The target was a DUF6285 domain-containing protein from a Gammaproteobacteria bacterium.

Target sequence: MPLNPPDRLRLLDAILGVLEGERDAATATYETRIALSLLRLVRREVEHGETLLAGERTRLAAMLGEDGDAAALNAQLCERIRSQAIAVDDPALLQHLRKTVLAKLAIDNPRYSAYLRATEPPGASR

Starting binder sequence: RRRRRLRERLREAKRFYKKAGGNPYLEPFLDYLERVVDSDSDDDDELIDLIFHLFKNAFRFAGLR

Co-folded model of the target and the binder:
């Protein structure tokens, strides 16, 4: 079986299946629970990370009026925030930061993201 | 007073950021929080809480190394 995307998802699912079997046995440990949590995080990153980063890059490029990879655009955003070239109440900045933080939380802690989605009023994002 | 507590939370988030080796994709959030603390021009407490939650959550597993 070749090891490339999406084959990495299949490998992660196989590893998760083994560890979940150990958790369901009476010998599960704290370390096993942590390993499962970390592997589920990695699985979400492999599955969604590129799409979410592409969205982040696209918003940065539009807001900054520049092109470049996401790392370069983020460095430029940092400079504009520090220099006050972008105001902290700028609607585009706030919308970008909100979308970016929610995307990162969806990978890092989807239970929190599901809670926010369940309680979010329509149009809360700006 | 609210600004003092926000400043304290920011200091803690910076400590976590540096301890984890610094993630440049998180740096704009720190810069935003510093500007909010200094300017007090923003009433978006939900965004601020989301950002602090992201930092707390991002370093939850740092002690495993």
């Amino acid at each position: 079986m070749p090891l490339n995307p999406p084959d990495r998802l299949r490998l992660l699912d196989a590893i998760l299946g083994v560890l979940e079997g150990e958790r369901d046995a009476a010998t599960a440990t704290y370390e096993t629970r942590i390993a499962l949590s970390l592997l589920r995080l990695v699985r979400r990153e492999v599955e969604h990370g590129e799409t979410l980063l592409a969205g982040e890059r696209t918003r940065l490029a539009a807001m900054l009026g520049e092109d470049g990879d996401a790392a370069a655009l983020n460095a430029q955003l940092c400079e504009r925030i520090r220099s006050q070239a972008i105001a902290v109440d700028d609607p585009a900045l706030l919308q970008h930061l909100r979308k970016t933080v929610l995307a990162k939380l969806a990978i890092d802690n989807p239970r929190y993201s599901a809670y926010l989605r369940a309680t979010e009023p329509p149009g809360a994002s700006r | 007073r609210r600004r003092r507590r926000l400043r304290e939370r920011l200091r803690e988030a910076k400590r976590f950021y540096k301890k984890a080796g610094g993630n440049p994709y998180l740096e704009p959030f720190l810069d935003y929080l510093e500007r909010v603390v200094d300017s007090d021009s923003d009433d978006d407490d939900e965004l601020i809480d989301l950002i602090f939650h992201l930092f707390k959550n991002a370093f939850r597993f740092a002690g495993l190394r």

All structures here were computed rather than measured, as was every gain, loss or neutral effect.

## Mutant 1: Leu47→Tyr + Ala58→Gln

The binder edits Leu47→Tyr + Ala58→Gln left predicted binding about the same, so the starting design remained the reference, the best design so far. In binder helix 3, Leu47 had rested against target Leu97 and Arg98, whereas tyrosine kept only Arg98. Position 58 made no steady contact in either form. Binder Glu46 lost its salt bridge to target Arg98, and some helix 2 packing also went, so the contacts did not explain the neutral result.

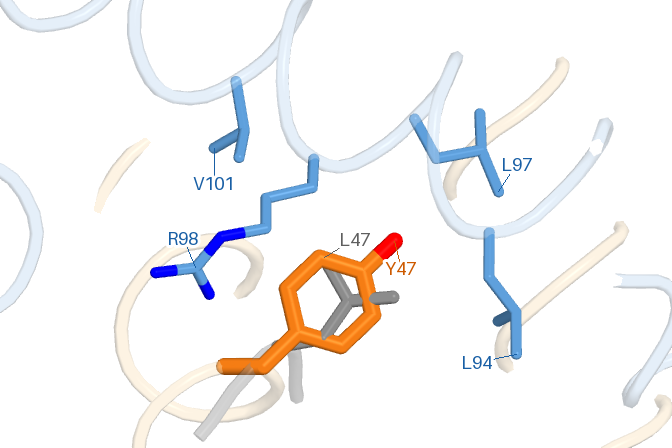
Leu47→Tyr, with the old side chain gray, the new one orange, and target Leu94, Leu97, Arg98 and Val101 blue. Only one of the repeated predictions is pictured each time, with dashes for its possible hydrogen bonds; some don't hold up in repeat predictions, and the text doesn't count them.

## Mutant 2: Asp31→Phe + Leu47→Ala

Asp31→Phe + Leu47→Ala was inferior to the reference by the score. In helix 2, phenylalanine lay against target Cys78, Ile81 and Arg82 but could not replace aspartate's salt bridge to that arginine. The small alanine at 47 gave up target Leu97 and only grazed Arg98. Either loss could have outweighed the contacts gained elsewhere, which included a salt bridge from binder Asp44 to target Arg98.

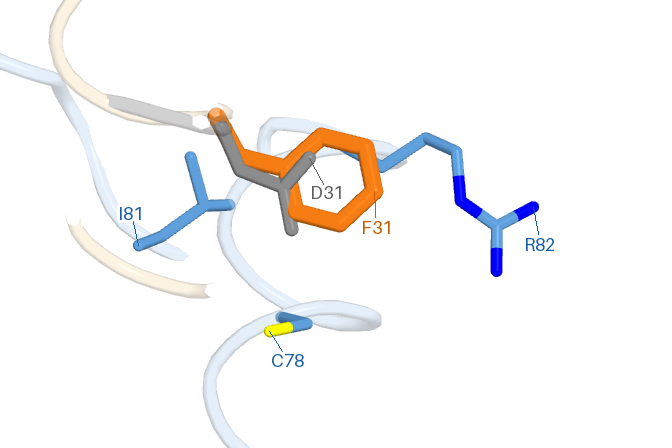
Asp31→Phe beside target Cys78, Ile81 and Arg82.

## Mutant 3: Leu54→Trp

With Leu54→Trp, predicted binding was essentially unchanged, and the reference stood. Tryptophan met the same target residues from helix 3 as leucine had: Val101, Lys104 and Leu105. Farther along, binder Leu64 lost touch with target Leu38. The site apparently had room for a larger hydrophobic side chain but offered no reward for it.

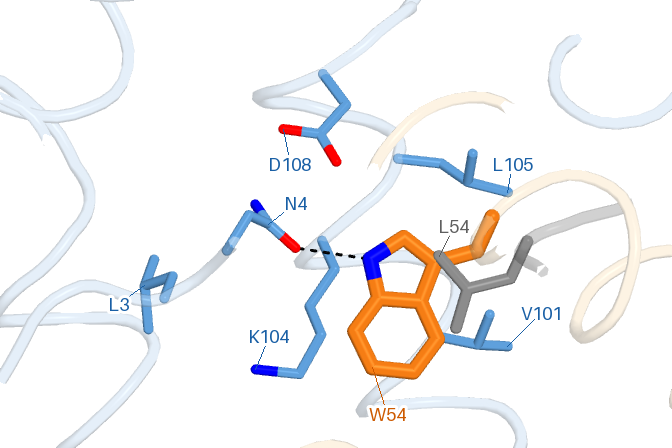
Leu54→Trp with nearby target residues, including Val101, Lys104 and Leu105.

## Mutant 4: Ala62→Ser

Ala62→Ser gave stronger predicted binding and became the reference. Neither side chain at this position, late in helix 3, made steady contact with the target. Hydrogen bonds appeared elsewhere, from binder Asn23 to target Asp7 and from binder Asn57 to target Asn109. The benefit was therefore probably indirect, perhaps a small adjustment in how the helix sat.

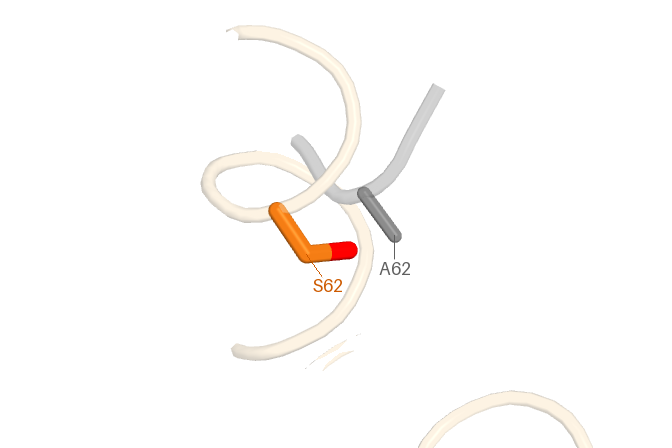
Ala62→Ser, with no target residue near enough to be drawn.

## Mutant 5: Asp31→Met

Predicted binding was weaker with Asp31→Met than with the new reference. Methionine preserved the packing against target Cys78, Ile81 and Arg82 but, being uncharged, lost the salt bridge to Arg82. Phenylalanine had done the same in mutant 2. Here the edit came alone, making a better case that the negative charge mattered.

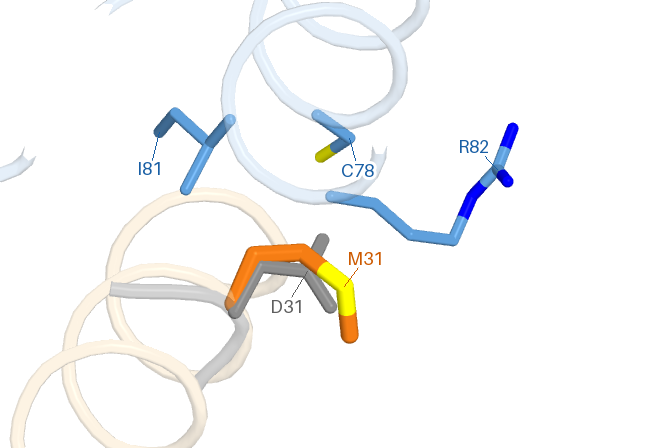
Asp31→Met next to target Cys78, Ile81 and Arg82.

## Mutant 6: Gly22→Arg + Phe61→Leu

Gly22→Arg + Phe61→Leu was superior by the score, and both edits joined Ser62 in the reference. Binder loop position 22 had no steady target contact before or after. In helix 3, Phe61 had leaned on target Leu38, while the smaller leucine met Leu41 and Asp108. Binder Asn23 lost its hydrogen bond, and binder Phe29 its contact with target Lys104. Leucine may have fitted this surface better, but an indirect contribution from arginine could not be excluded.

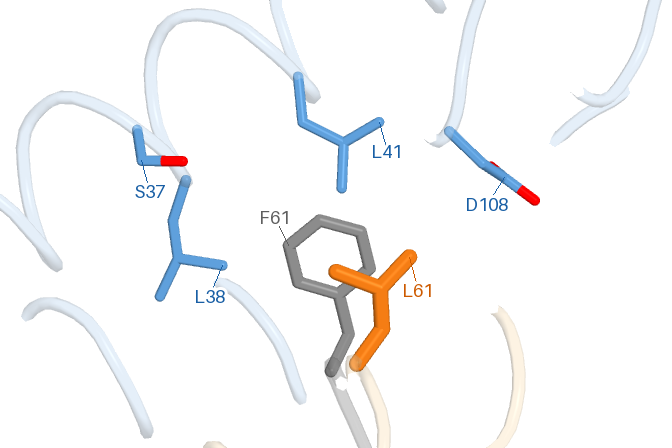
Phe61→Leu among target Ser37, Leu38, Leu41 and Asp108.

## Mutant 7: Tyr32→Gln + Glu46→Asn

Tyr32→Gln + Glu46→Asn made predicted binding far weaker. From helix 2, Tyr32 had covered a hydrophobic patch formed by target Val88, Leu94 and Leu97, while binder Glu46 had paired with target Arg98. Neither replacement held a steady contact, and the binder shifted. A polar amide is a poor substitute for a ring on such a patch, though the lost charge pair may also have contributed.

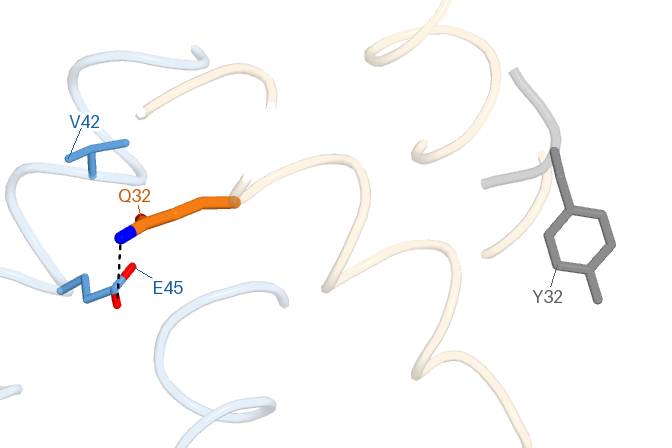
Tyr32→Gln with target Val42 and Glu45, the old binder overlaid on the new pose.

## Mutant 8: Leu47→Val + His53→Phe

By the score, Leu47→Val + His53→Phe was far inferior to the reference. The binder adopted a different pose. Its residue 47 moved from target Leu97 and Arg98 to Asp89 and Leu94, and its residue 53, also in helix 3, left target Tyr112 for Val101, Leu102 and Leu116. The new hydrophobic contacts seemingly did not make up for the original arrangement, and neither edit could be blamed alone.

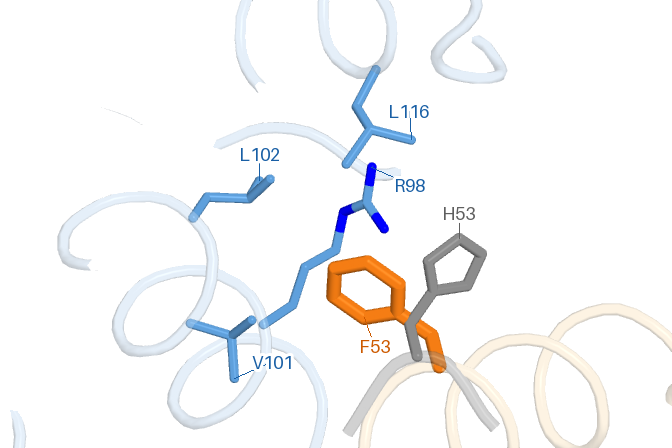
His53→Phe with target Arg98, Val101, Leu102 and Leu116, the old binder overlaid on the new pose.

## Mutant 9: Tyr32→Lys + Leu54→Ile

Predicted binding was far weaker for Tyr32→Lys + Leu54→Ile. The mutant could not be placed reliably on the target, leaving only the old contacts to interpret. Lysine would have brought a charge to the hydrophobic patch under binder Tyr32, and isoleucine, which branches near the backbone, might have fitted target Val101, Lys104 and Leu105 less well. Together with mutant 7, this pointed to the tyrosine without isolating it.

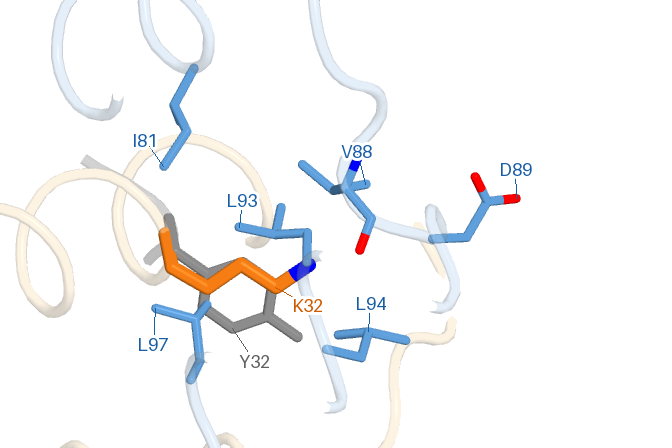
Tyr32→Lys overlaid on the earlier design's pose, near target residues including Val88, Leu94 and Leu97.

## Mutant 10: Arg65→Ala

Arg65→Ala was about level with the reference by the score and was not kept. The binder's terminal arginine had touched target Arg10, whereas alanine made no steady contact. A contact between like charges at the end of a chain was plausibly worth little.

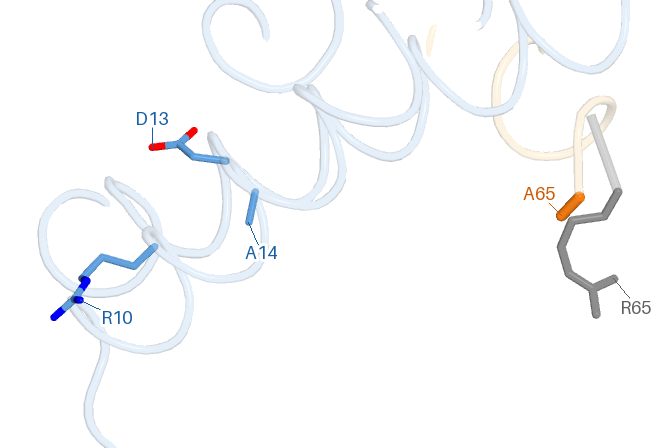
Arg65→Ala near target Arg10, Asp13 and Ala14.

## Mutant 11: Tyr25→Trp

Tyr25→Trp made no clear difference to predicted binding, so tyrosine stayed. From helix 2, the larger ring retained target Ala70 and Ala71 and also reached Leu53, Glu56 and Asn74, while binder Arg65 parted from target Arg10. Covering more surface brought no advantage, possibly because the added surface was partly polar.

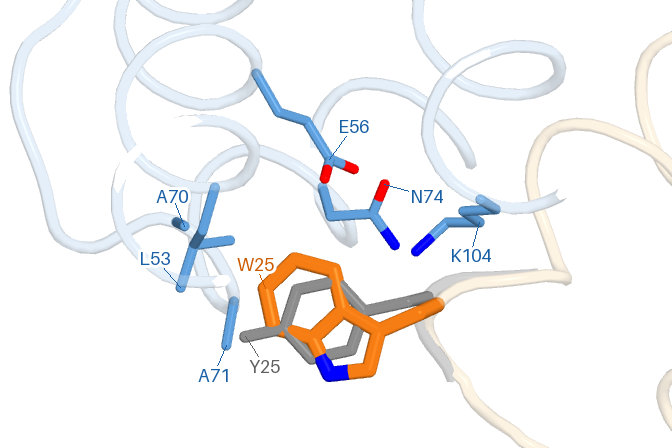
Tyr25→Trp with target Leu53, Glu56, Ala70, Ala71, Asn74 and Lys104.

## Mutant 12: Glu27→Lys

The charge reversal Glu27→Lys was roughly neutral by the score, leaving the reference in place. In helix 2, glutamate had only brushed target Cys78. Lysine packed against it but came close to the positive target Arg82, and these effects may have cancelled. The starting design's salt bridge between binder Glu27 and target Arg82 was already absent from the reference, so it was not there to lose.

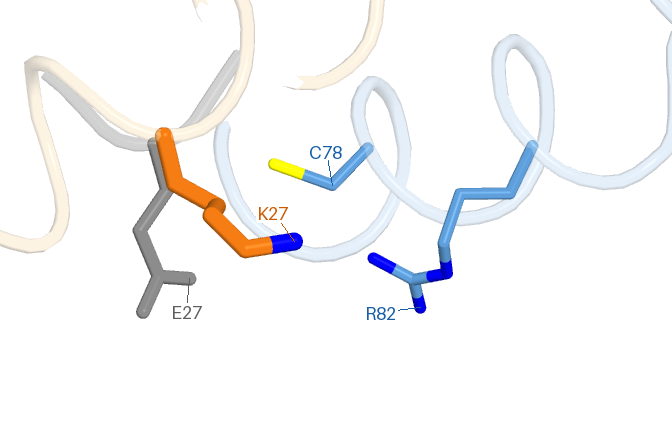
Glu27→Lys beside target Cys78 and Arg82.

## Mutant 13: Leu47→His + Arg60→Met

Leu47→His + Arg60→Met led to weaker predicted binding. Histidine exchanged leucine's packing on target Leu97 and Arg98 for glancing contacts with Leu94 and Arg98. Methionine, also in helix 3, lost arginine's faint contact with target Asp108. Among other rearrangements, binder Glu46 lost its salt bridge. Histidine may have been too polar for the site, but mutant 1 had tolerated similar losses, so the cause remained uncertain.

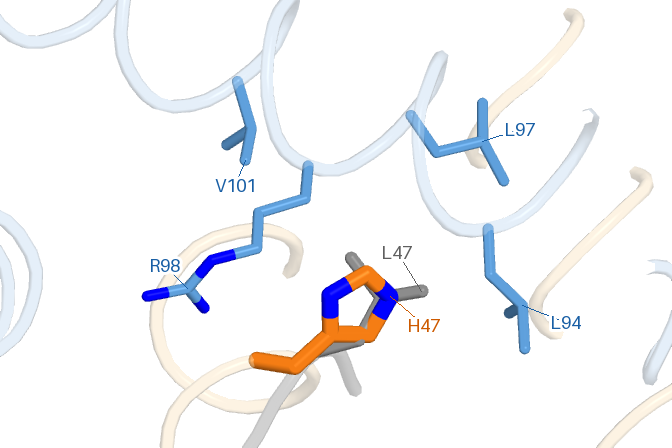
Leu47→His among target Leu94, Leu97, Arg98 and Val101.

## Mutant 14: Glu46→Asp + Leu61→Phe

The pair Glu46→Asp + Leu61→Phe proved inferior by the score. Aspartate kept the charge but, one carbon shorter, scarcely reached target Arg98. The restored phenylalanine touched target Leu38 and Leu41 in place of Leu41 and Asp108, and binder Asn57 lost its hydrogen bond to target Asn109. The result fitted a preference for leucine at 61, a need for reach at 46, or both.

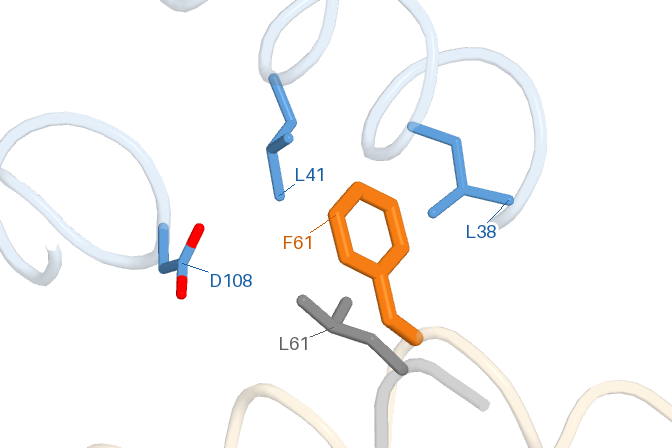
Leu61→Phe with target Leu38, Leu41 and Asp108.

## Mutant 15: Arg35→His + Glu46→Gln

With Arg35→His + Glu46→Gln, predicted binding was weaker. In helix 2, histidine kept arginine's contacts with target Ile81, Gln84 and Val88, added Arg82, and hydrogen-bonded to the Ile81 backbone. Glutamine reached target Arg98 but formed a hydrogen bond in place of the salt bridge. The missing charge, or an accompanying shift in pose, may have outweighed the added contacts.

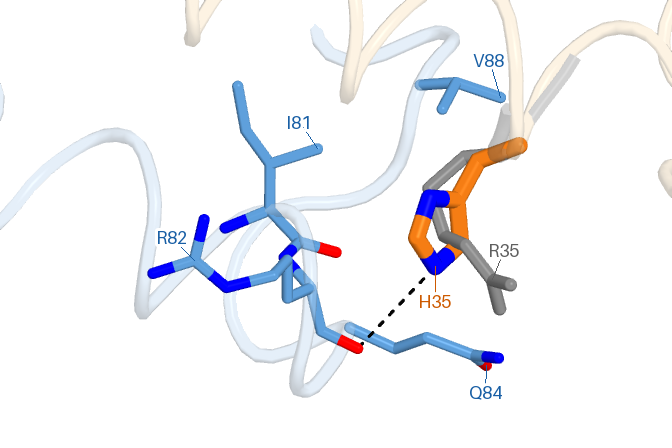
Arg35→His next to target Ile81, Arg82, Gln84 and Val88.

## Mutant 16: Leu26→Met + Phe29→Glu

Leu26→Met + Phe29→Glu, both in helix 2, was far inferior by the score. Methionine only skimmed target Lys104, where leucine had packed. Phe29 had lain against target Leu97, Thr100 and Val101, and glutamate retained only Val101 while gaining a salt bridge to Lys104. That bridge probably could not repay the cost of replacing a ring with a charge on a largely nonpolar surface, although the two edits were not separated.

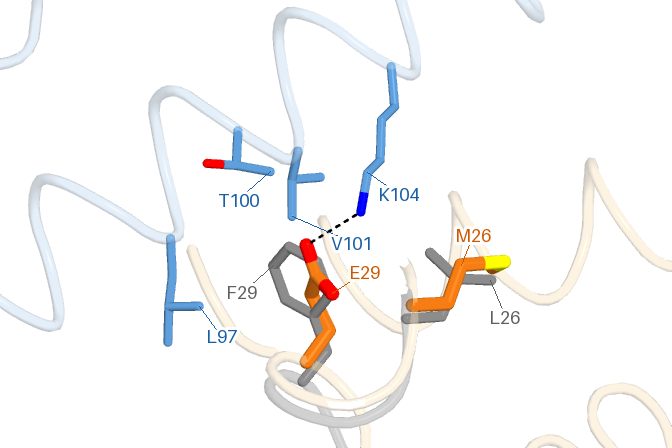
Phe29→Glu and Leu26→Met with target Leu97, Thr100, Val101 and Lys104.

## The resulting design

The best design was mutant 6, which carried Gly22→Arg + Phe61→Leu + Ala62→Ser. Its predicted binding was far stronger than that of the starting design, and its interface was modelled with confidence.

Final binder sequence: RRRRRLRERLREAKRFYKKAGRNPYLEPFLDYLERVVDSDSDDDDELIDLIFHLFKNAFRLSGLR

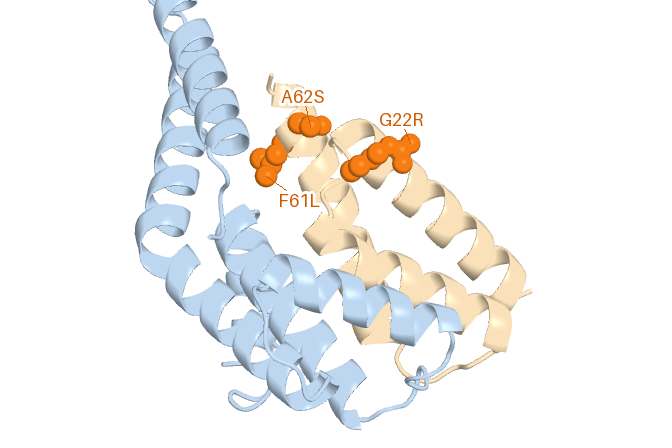
The final complex, with the target pale blue, the binder pale orange and the side chains that differ from the start as orange spheres.

## What the predictions favored

The predictions favored a hydrophobic face on binder helices 2 and 3. Aromatic Phe29 and Tyr32, with Leu47, Leu50 and Leu54, covered the target surface around Val88, Leu94, Leu97, Val101 and Leu105. Acidic binder residues flanked this face, Asp31 meeting target Arg82 and the longer Glu46 meeting target Arg98. The evidence was cleaner for Asp31, since Glu46 was only edited in pairs and its bridge was once lost without penalty. Near the binder's end, serine was favored over alanine at 62, and leucine at 61 did well in combination with Arg22.

The changes to avoid, according to these predictions, were polar or charged replacements for the binder's rings at 29 and 32, removal of the charge at 31, and probably a shorter or neutral residue at 46. Pairs containing alanine, valine or histidine at 47 also fared poorly. Tryptophan at 25 or 54 was tolerated, but the extra bulk did not strengthen predicted binding.